Engineer: The surface this 91-residue minibinder covers is mostly helical, a mix of hydrophobic, polar and charged side chains on a helix-turn-helix protein from Marinobacter.

The target is: MGSRLNSDRSSDEAKRRRKQAGMYLKNLRNHTGMTQKELAHKVGLEYYTFVSQIENGSGRVPVELYGNFAKAYEVDTQAFARFLIRLYDPALYTWLFYHSQEQSIEDQYLALIAKSE

The starting binder is: SFEGLSKRERRRAIYSIKFSAAKELAKRHLASPNGNPADLVEFLFSLGQAVLNFVDDDDDDDDDAKEDAEEFAQNIMFLMIEVMKEAARRR

Here is the predicted structure of the unmutated complex.
Amino acid sequence: MGSRLNSDRSSDEAKRRRKQAGMYLKNLRNHTGMTQKELAHKVGLEYYTFVSQIENGSGRVPVELYGNFAKAYEVDTQAFARFLIRLYDPALYTWLFYHSQEQSIEDQYLALIAKSE
Amino acid sequence: SFEGLSKRERRRAIYSIKFSAAKELAKRHLASPNGNPADLVEFLFSLGQAVLNFVDDDDDDDDDAKEDAEEFAQNIMFLMIEVMKEAARRR
């Protein structure tokens, strides 16, 4: 009972993050003015239903297509890729960017201000 | 001044101030040659998440608080989209 609930929570968190990513991706597509079919064509996906699955959280953007998606959405590739990694693979994100220290929101704000000269 | 405002009105005023500061930061950061759009998007996402997490910790039964936090997070999401697109245009 308890171990099954813990397993369900871990799986539920991954599903929640994929749904969150899907929501952002759907809004990116709509903001760019593309149908799911047009996006699928631009990124090299055979079936537009893969786009539908990505956007509802049933699937995820394949890592080898991050660049193609960023290009299709007309967004900065590094910002887009880091955002997806944070949602799809938070453990990897932590190792790559926040392994040794976490910054508070206030510290992040001040760092950005300092670079905004 | 927040005096005389309801709890909900104070919360919404704080969110409005936070969002205005985020928009100004984004504008200045993207215009800077030292700016990093990935760091900016990361901050914006963290800001939206922090607001959502704070409401969950303080008042689980306040539907207005959750609605207001979700609206803020959604506005942050649209700002993140604009940032990523503007960064692409400038490069």

Analyst: Every structure and binding effect here is computed, not measured. Each candidate mutates the reference, meaning the best binder so far, and its mutations carry forward only if it replaces that reference.

Engineer: With L to F at position 25, F to W at 43 and R to L at 91, is binding tightened or loosened?

Analyst: Loosened, by the look of the prediction. W43 gains a hydrogen bond to target E106 but leaves Q108 and L112, while binder H29 loses its bonds to target L112 and S116. The bulkier side chains may displace the binder's first helix.

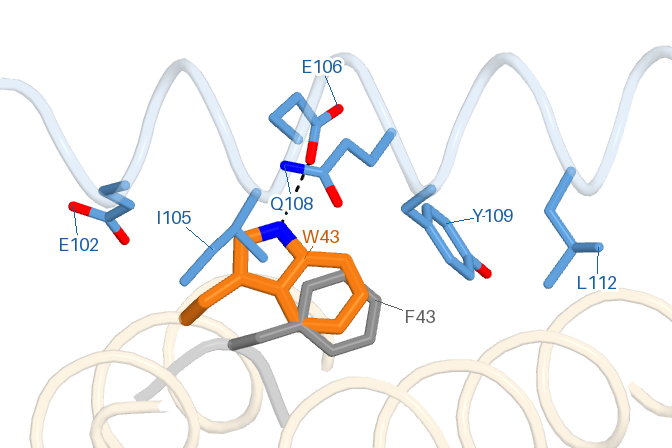
F to W at position 43, old side chain gray and new orange, with target residues including E106 and L112 in blue. In every panel, a dashed line is a polar contact in that particular model; the discussion ignores those that don't recur across predictions.

Engineer: Explain briefly how S to D at position 32, F to L at 45 and K to D at 85 change binding.

Analyst: They erode predicted binding severely, and no reliable pose emerges. In the reference, F45 nestles among target Y24, F83 and L87, and binder K85 pairs with target E74. Losing the ring and reversing the charge could both hurt.

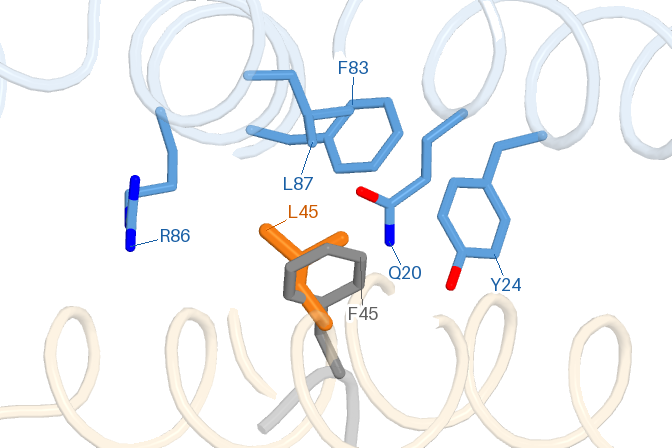
F to L at position 45, with target Y24, F83 and L87.

Engineer: True or false: against the reference, L to E at position 40 and F to L at both 43 and 45 change binding very little.

Analyst: False; modelled binding deteriorates sharply. E40 hydrogen-bonds to target Y109, but L43 keeps only that tyrosine as a partner, and L45 loses target Q20 and F83. Leucine probably underfills both sites.

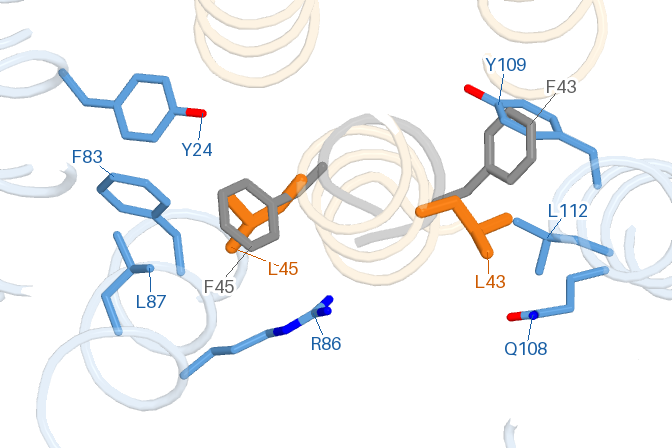
F to L at positions 43 and 45, with target F83 and Y109.

Engineer: Do L to F at position 25, S to T at 32 and F to D at 43 tighten or loosen binding?

Analyst: They loosen it greatly in the model, and the binder shifts. F25 and D43 touch only target I105, and T32 has no stable partner. A carboxylate likely suits the hydrophobic patch around position 43 poorly.

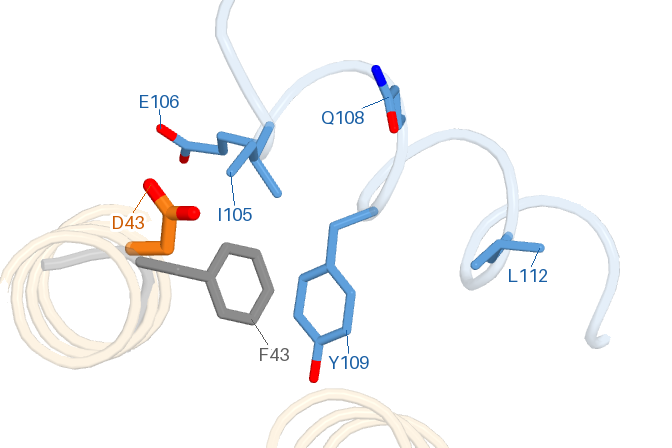
F to D at position 43, with target I105, Y109 and L112.

Engineer: How do H to Q at position 29, E to D at 42 and K to A at 85 change binding?

Analyst: They boost predicted binding, and this candidate becomes the reference. The shorter D42 forms salt bridges with both target R82 and R86, where E42 bridged only R82. Q29 keeps the histidine's hydrogen bonds, while A85 gives up the pairing with target E74. The second arginine bridge may help, but its effect is not isolated.

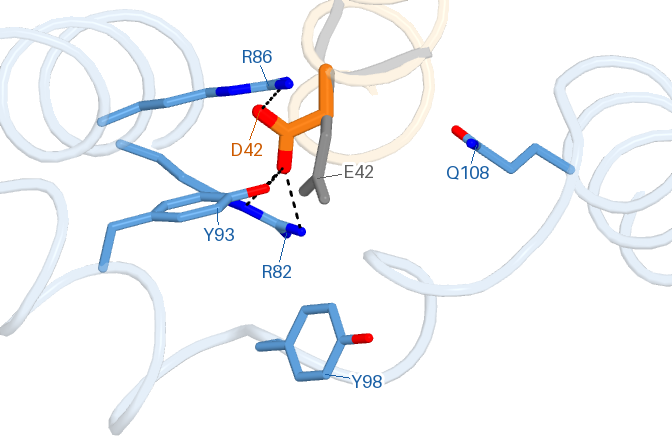
E to D at position 42, with target R82, R86 and Y93.

Engineer: True or false: D to E at positions 42 and 56, with F to Y at 45, changes binding very little.

Analyst: True, as predicted, so the reference stays. Y45 keeps the ring's packing and adds a hydrogen bond to target Q20, while E56 makes no lasting contact. E42 reaches both target arginines here, so the double bridge is not unique to aspartate.

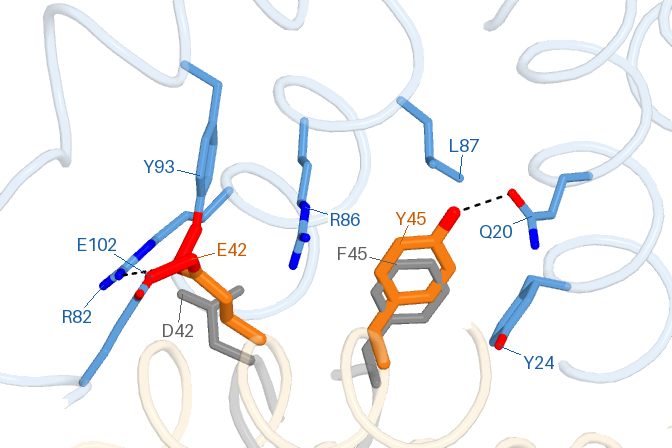
F to Y at position 45 and D to E at 42, with target Q20, R82 and R86.

Engineer: With F to Y at position 43, S to L at 46 and A to G at 88, is binding tighter or looser?

Analyst: Looser, the model suggests. Y43 keeps the same neighbours, but L46 cannot make serine's hydrogen bond to target R86, and binder D42 loses its backbone bond to that arginine. G88 also gives up packing against target V75.

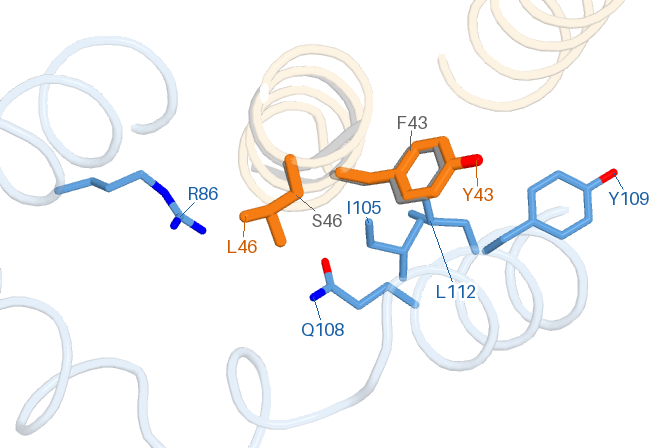
F to Y at position 43 and S to L at 46, with target R86 and Y109.

Engineer: What do A to V at position 38, F to L at 45 and I to E at 81 do to binding?

Analyst: They erode computed binding heavily. L45 loses target Q20, and binder V41 comes off target F83. E81 hydrogen-bonds to target H31 but puts a charge against the neighbouring L28, which is probably costly.

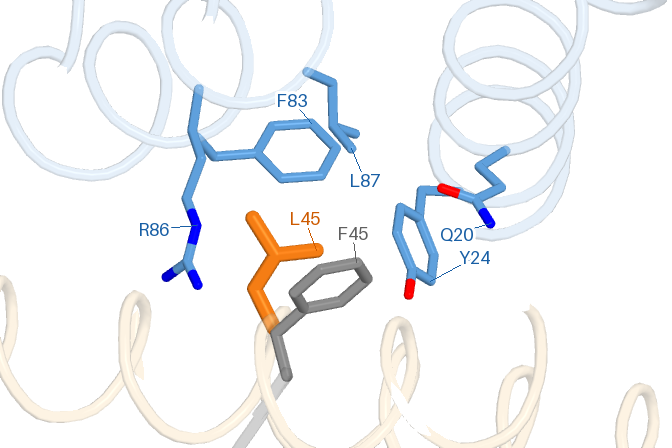
F to L at position 45, with target Q20, Y24 and F83.

Engineer: True or false: N to I at position 34, F to V at 43 and A to R at 87 barely alter binding.

Analyst: False; predicted binding deteriorates. V43 trades target Q108, Y109 and L112 for E102 and E106, likely poorer company for a hydrophobic side chain. Contacts at the other two positions change little.

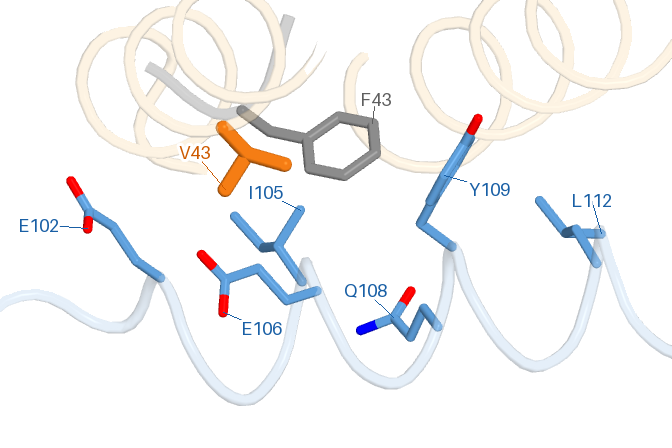
F to V at position 43, with target E102, E106 and Y109.

Engineer: Is binding tightened or loosened by A to G at position 38, L to M at 40 and F to Y at 45?

Analyst: Seemingly neither, in the prediction. Y45 again bonds to target Q20, G38 draws back from target A79 and R82, and M40 only grazes target I105. Small gains and losses may cancel.

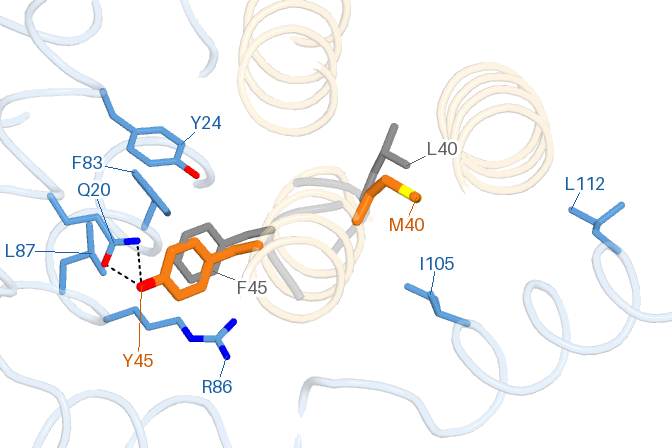
F to Y at position 45 and L to M at 40, with target Q20 and I105.

Engineer: Describe the effect of R to L at position 28, A to E at 38 and M to I at 84.

Analyst: Expected binding falls steeply. E38 brings a negative charge near target D76, and I84 loses methionine's contacts with target A79 and F80. Repulsion and a shorter, branched side chain are both plausible causes.

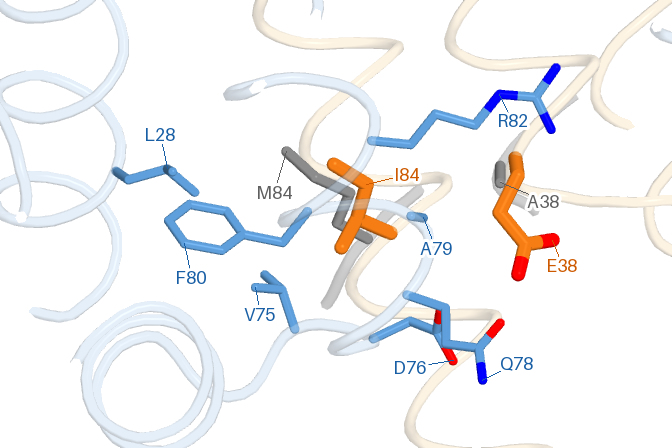
M to I at position 84 and A to E at 38, with target D76, A79 and F80.

Engineer: True or false: R to Q at position 28, F to Y at 45 and R to L at 90 leave binding much the same.

Analyst: False; predicted binding improves, and all three enter the reference. Y45 bonds to target Q20 while losing Y24, Q28 only brushes target L112, and L90 has no stable partner. Since two earlier candidates carry Y45 without a gain, the contacts do not fully explain this one.

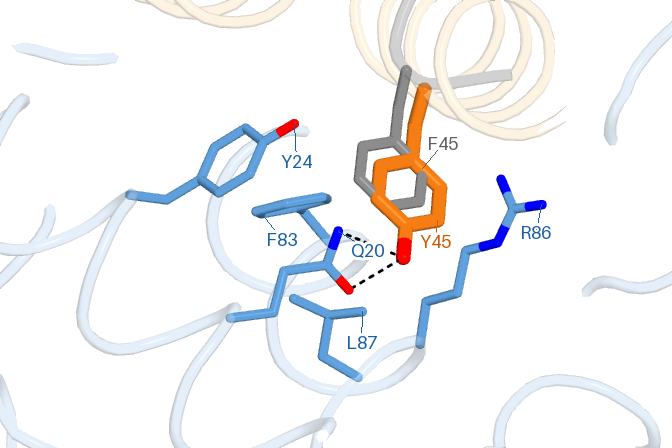
F to Y at position 45, with target Q20, Y24 and F83.

Engineer: With L to A at position 25, N to Q at 36 and A to S at 88, does binding tighten or loosen?

Analyst: It loosens in the model. L25 spans target I105, Q108, Y109 and L112, whereas alanine reaches only Q108, probably leaving hydrophobic surface poorly covered. S88 still meets target V75.

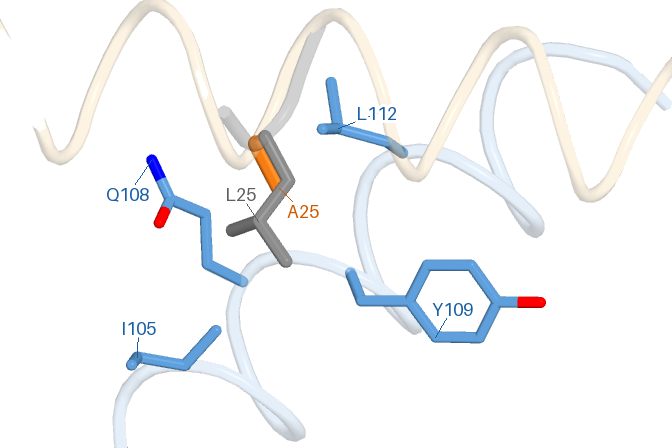
L to A at position 25, with target I105, Q108, Y109 and L112.

Engineer: How does binding respond to E to G at position 24, F to I at 43 and A to G at 87?

Analyst: It is predicted to weaken. G24 loses target L112, I43 loses target E106, and G87 scarcely reaches target D76. The glycines may also destabilize their helices.

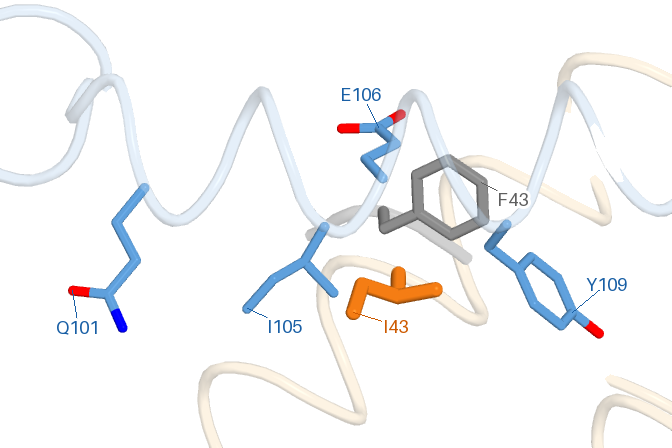
F to I at position 43, with target I105, E106 and Y109.

Engineer: True or false: A to Y at position 21, D to Q at 42 and M to K at 84 make little difference.

Analyst: False; computed binding deteriorates drastically, with no dependable pose. Judging from the reference, Y21 may crowd target Y109, L112 and I113, Q42 lacks the charge for the arginine bridges, and K84 would bring a charge into a hydrophobic site.

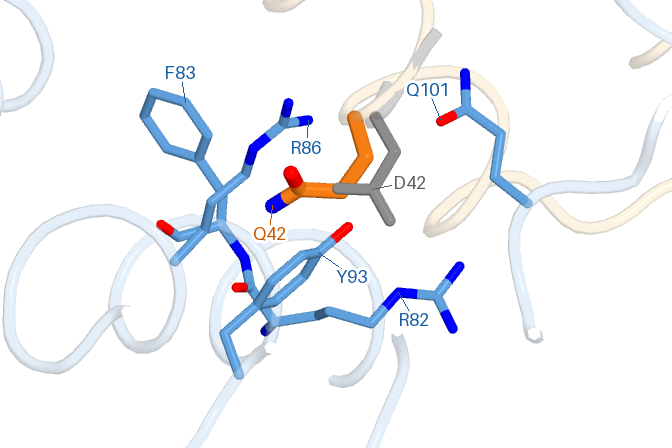
D to Q at position 42, laid onto the reference pose, with target R82, R86 and Y93.

Engineer: Do A to S at position 38, M to R at 80 and R to L at 91 tighten or loosen binding?

Analyst: They loosen predicted binding greatly, and the pose is uncertain. In the reference, M80 lies against target Y24 and F83, where arginine's charge may be hard to bury. Serine might also disturb alanine's fit against target A79 and R82.

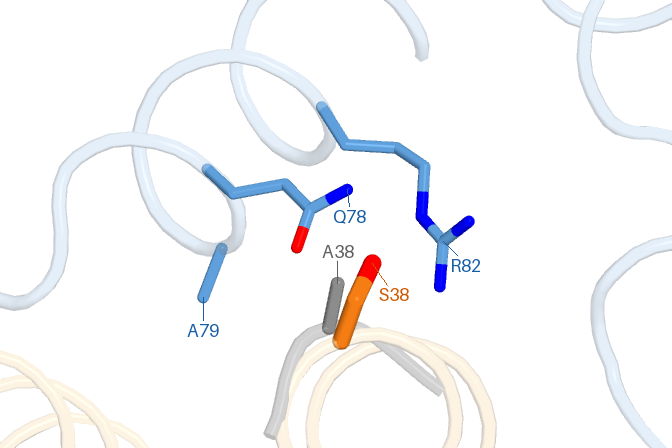
A to S at position 38, laid onto the reference pose, with target Q78, A79 and R82.

Engineer: Explain briefly the effect of Q to K at position 29, L to R at 47 and E to K at 82.

Analyst: They leave modelled binding about as is. K29 swaps a hydrogen bond to target Q108 for a salt bridge with E102. R47 still rests on target Y109, and K82 drops a bond to target H31. These polar contacts appear exchangeable.

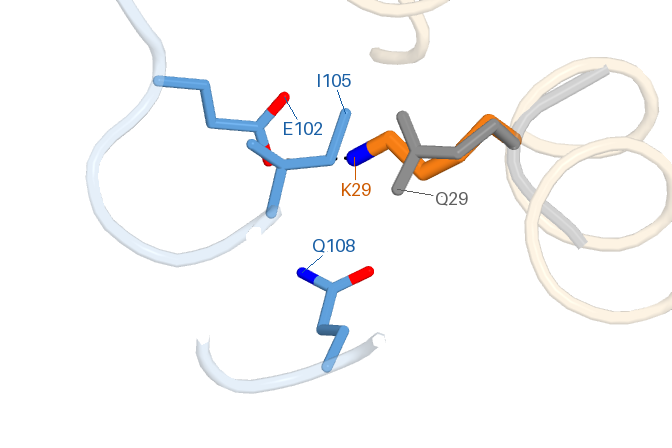
Q to K at position 29, with target E102, I105 and Q108.

Engineer: True or false: V to N at position 41, I to V at 81 and M to F at 84 hardly affect binding.

Analyst: False; predicted binding drops sharply. N41 slips off target F83, and F84 loses target L28 and F80 along with the backbone bond to D76. A rigid ring may not fit where flexible methionine does.

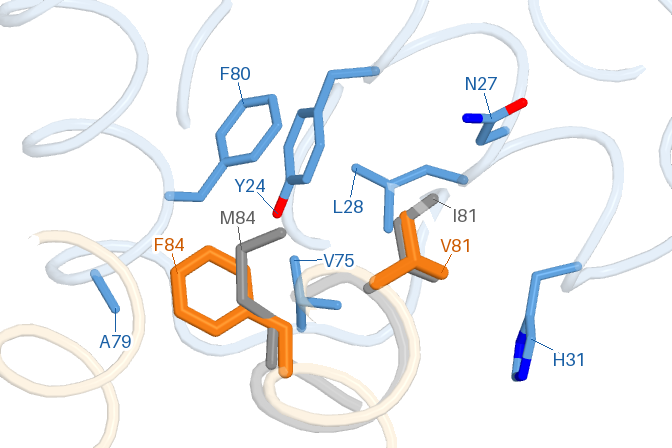
M to F at position 84 and I to V at 81, with target L28, V75 and F80.

Engineer: With L to D at position 25, F to M at 43 and Y to H at 45, is binding tightened or loosened?

Analyst: Much loosened, going by the prediction. D25 holds no stable contact, M43 keeps only target I105, and H45 loses target Q20 and L87. Packing thins on two hydrophobic patches at once, which likely explains the size of the loss.

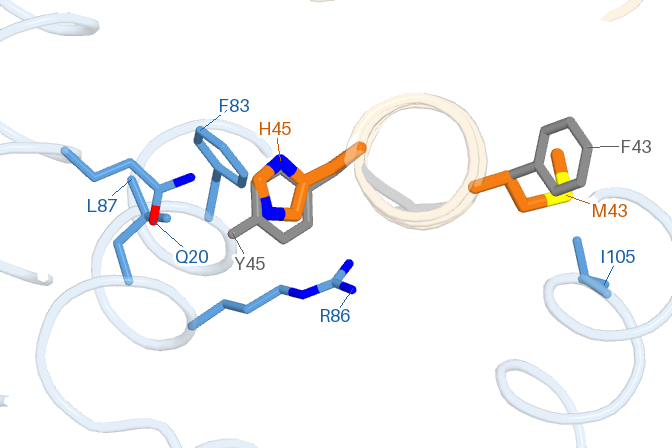
Y to H at position 45 and F to M at 43, the old binder laid onto the new pose, with target Q20, F83 and I105.

Engineer: Which design comes out best overall?

Analyst: The twelfth candidate, which differs from the start by Q28, Q29, D42, Y45, A85 and L90. It is predicted to bind far better than the starting binder, with a confidently modelled interface.

Its sequence is: SFEGLSKRERRRAIYSIKFSAAKELAKQQLASPNGNPADLVDFLYSLGQAVLNFVDDDDDDDDDAKEDAEEFAQNIMFLMIEVMAEAARLR

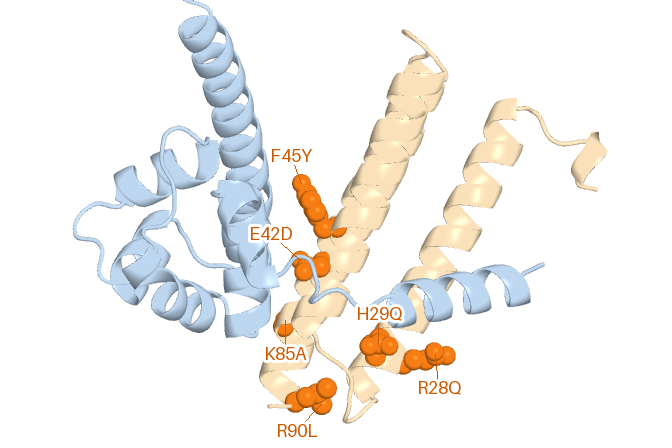
The whole final complex, target pale blue and binder pale orange, with side chains that differ from the start as orange spheres.

Engineer: So what does this target want from a binder?

Analyst: The mutations come in groups, so each position's role is an inference. The predictions favor leucine at binder position 25 and phenylalanine at 43 over target I105 and Y109, and phenylalanine or tyrosine at 45 against target F83 and L87. They favor an acid at binder position 42 for target R82 and R86, supported by serine at 46. On the binder's third helix, they favor M80, I81 and M84, covering target Y24, L28 and F80.

Binder positions 29 and 85 seem more forgiving. The predictions disfavor shrinking the side chains at 25, 43 and 45, placing charges on the hydrophobic patches or an acid beside target D76, and replacing the flexible methionine at 84 with a branched or aromatic residue.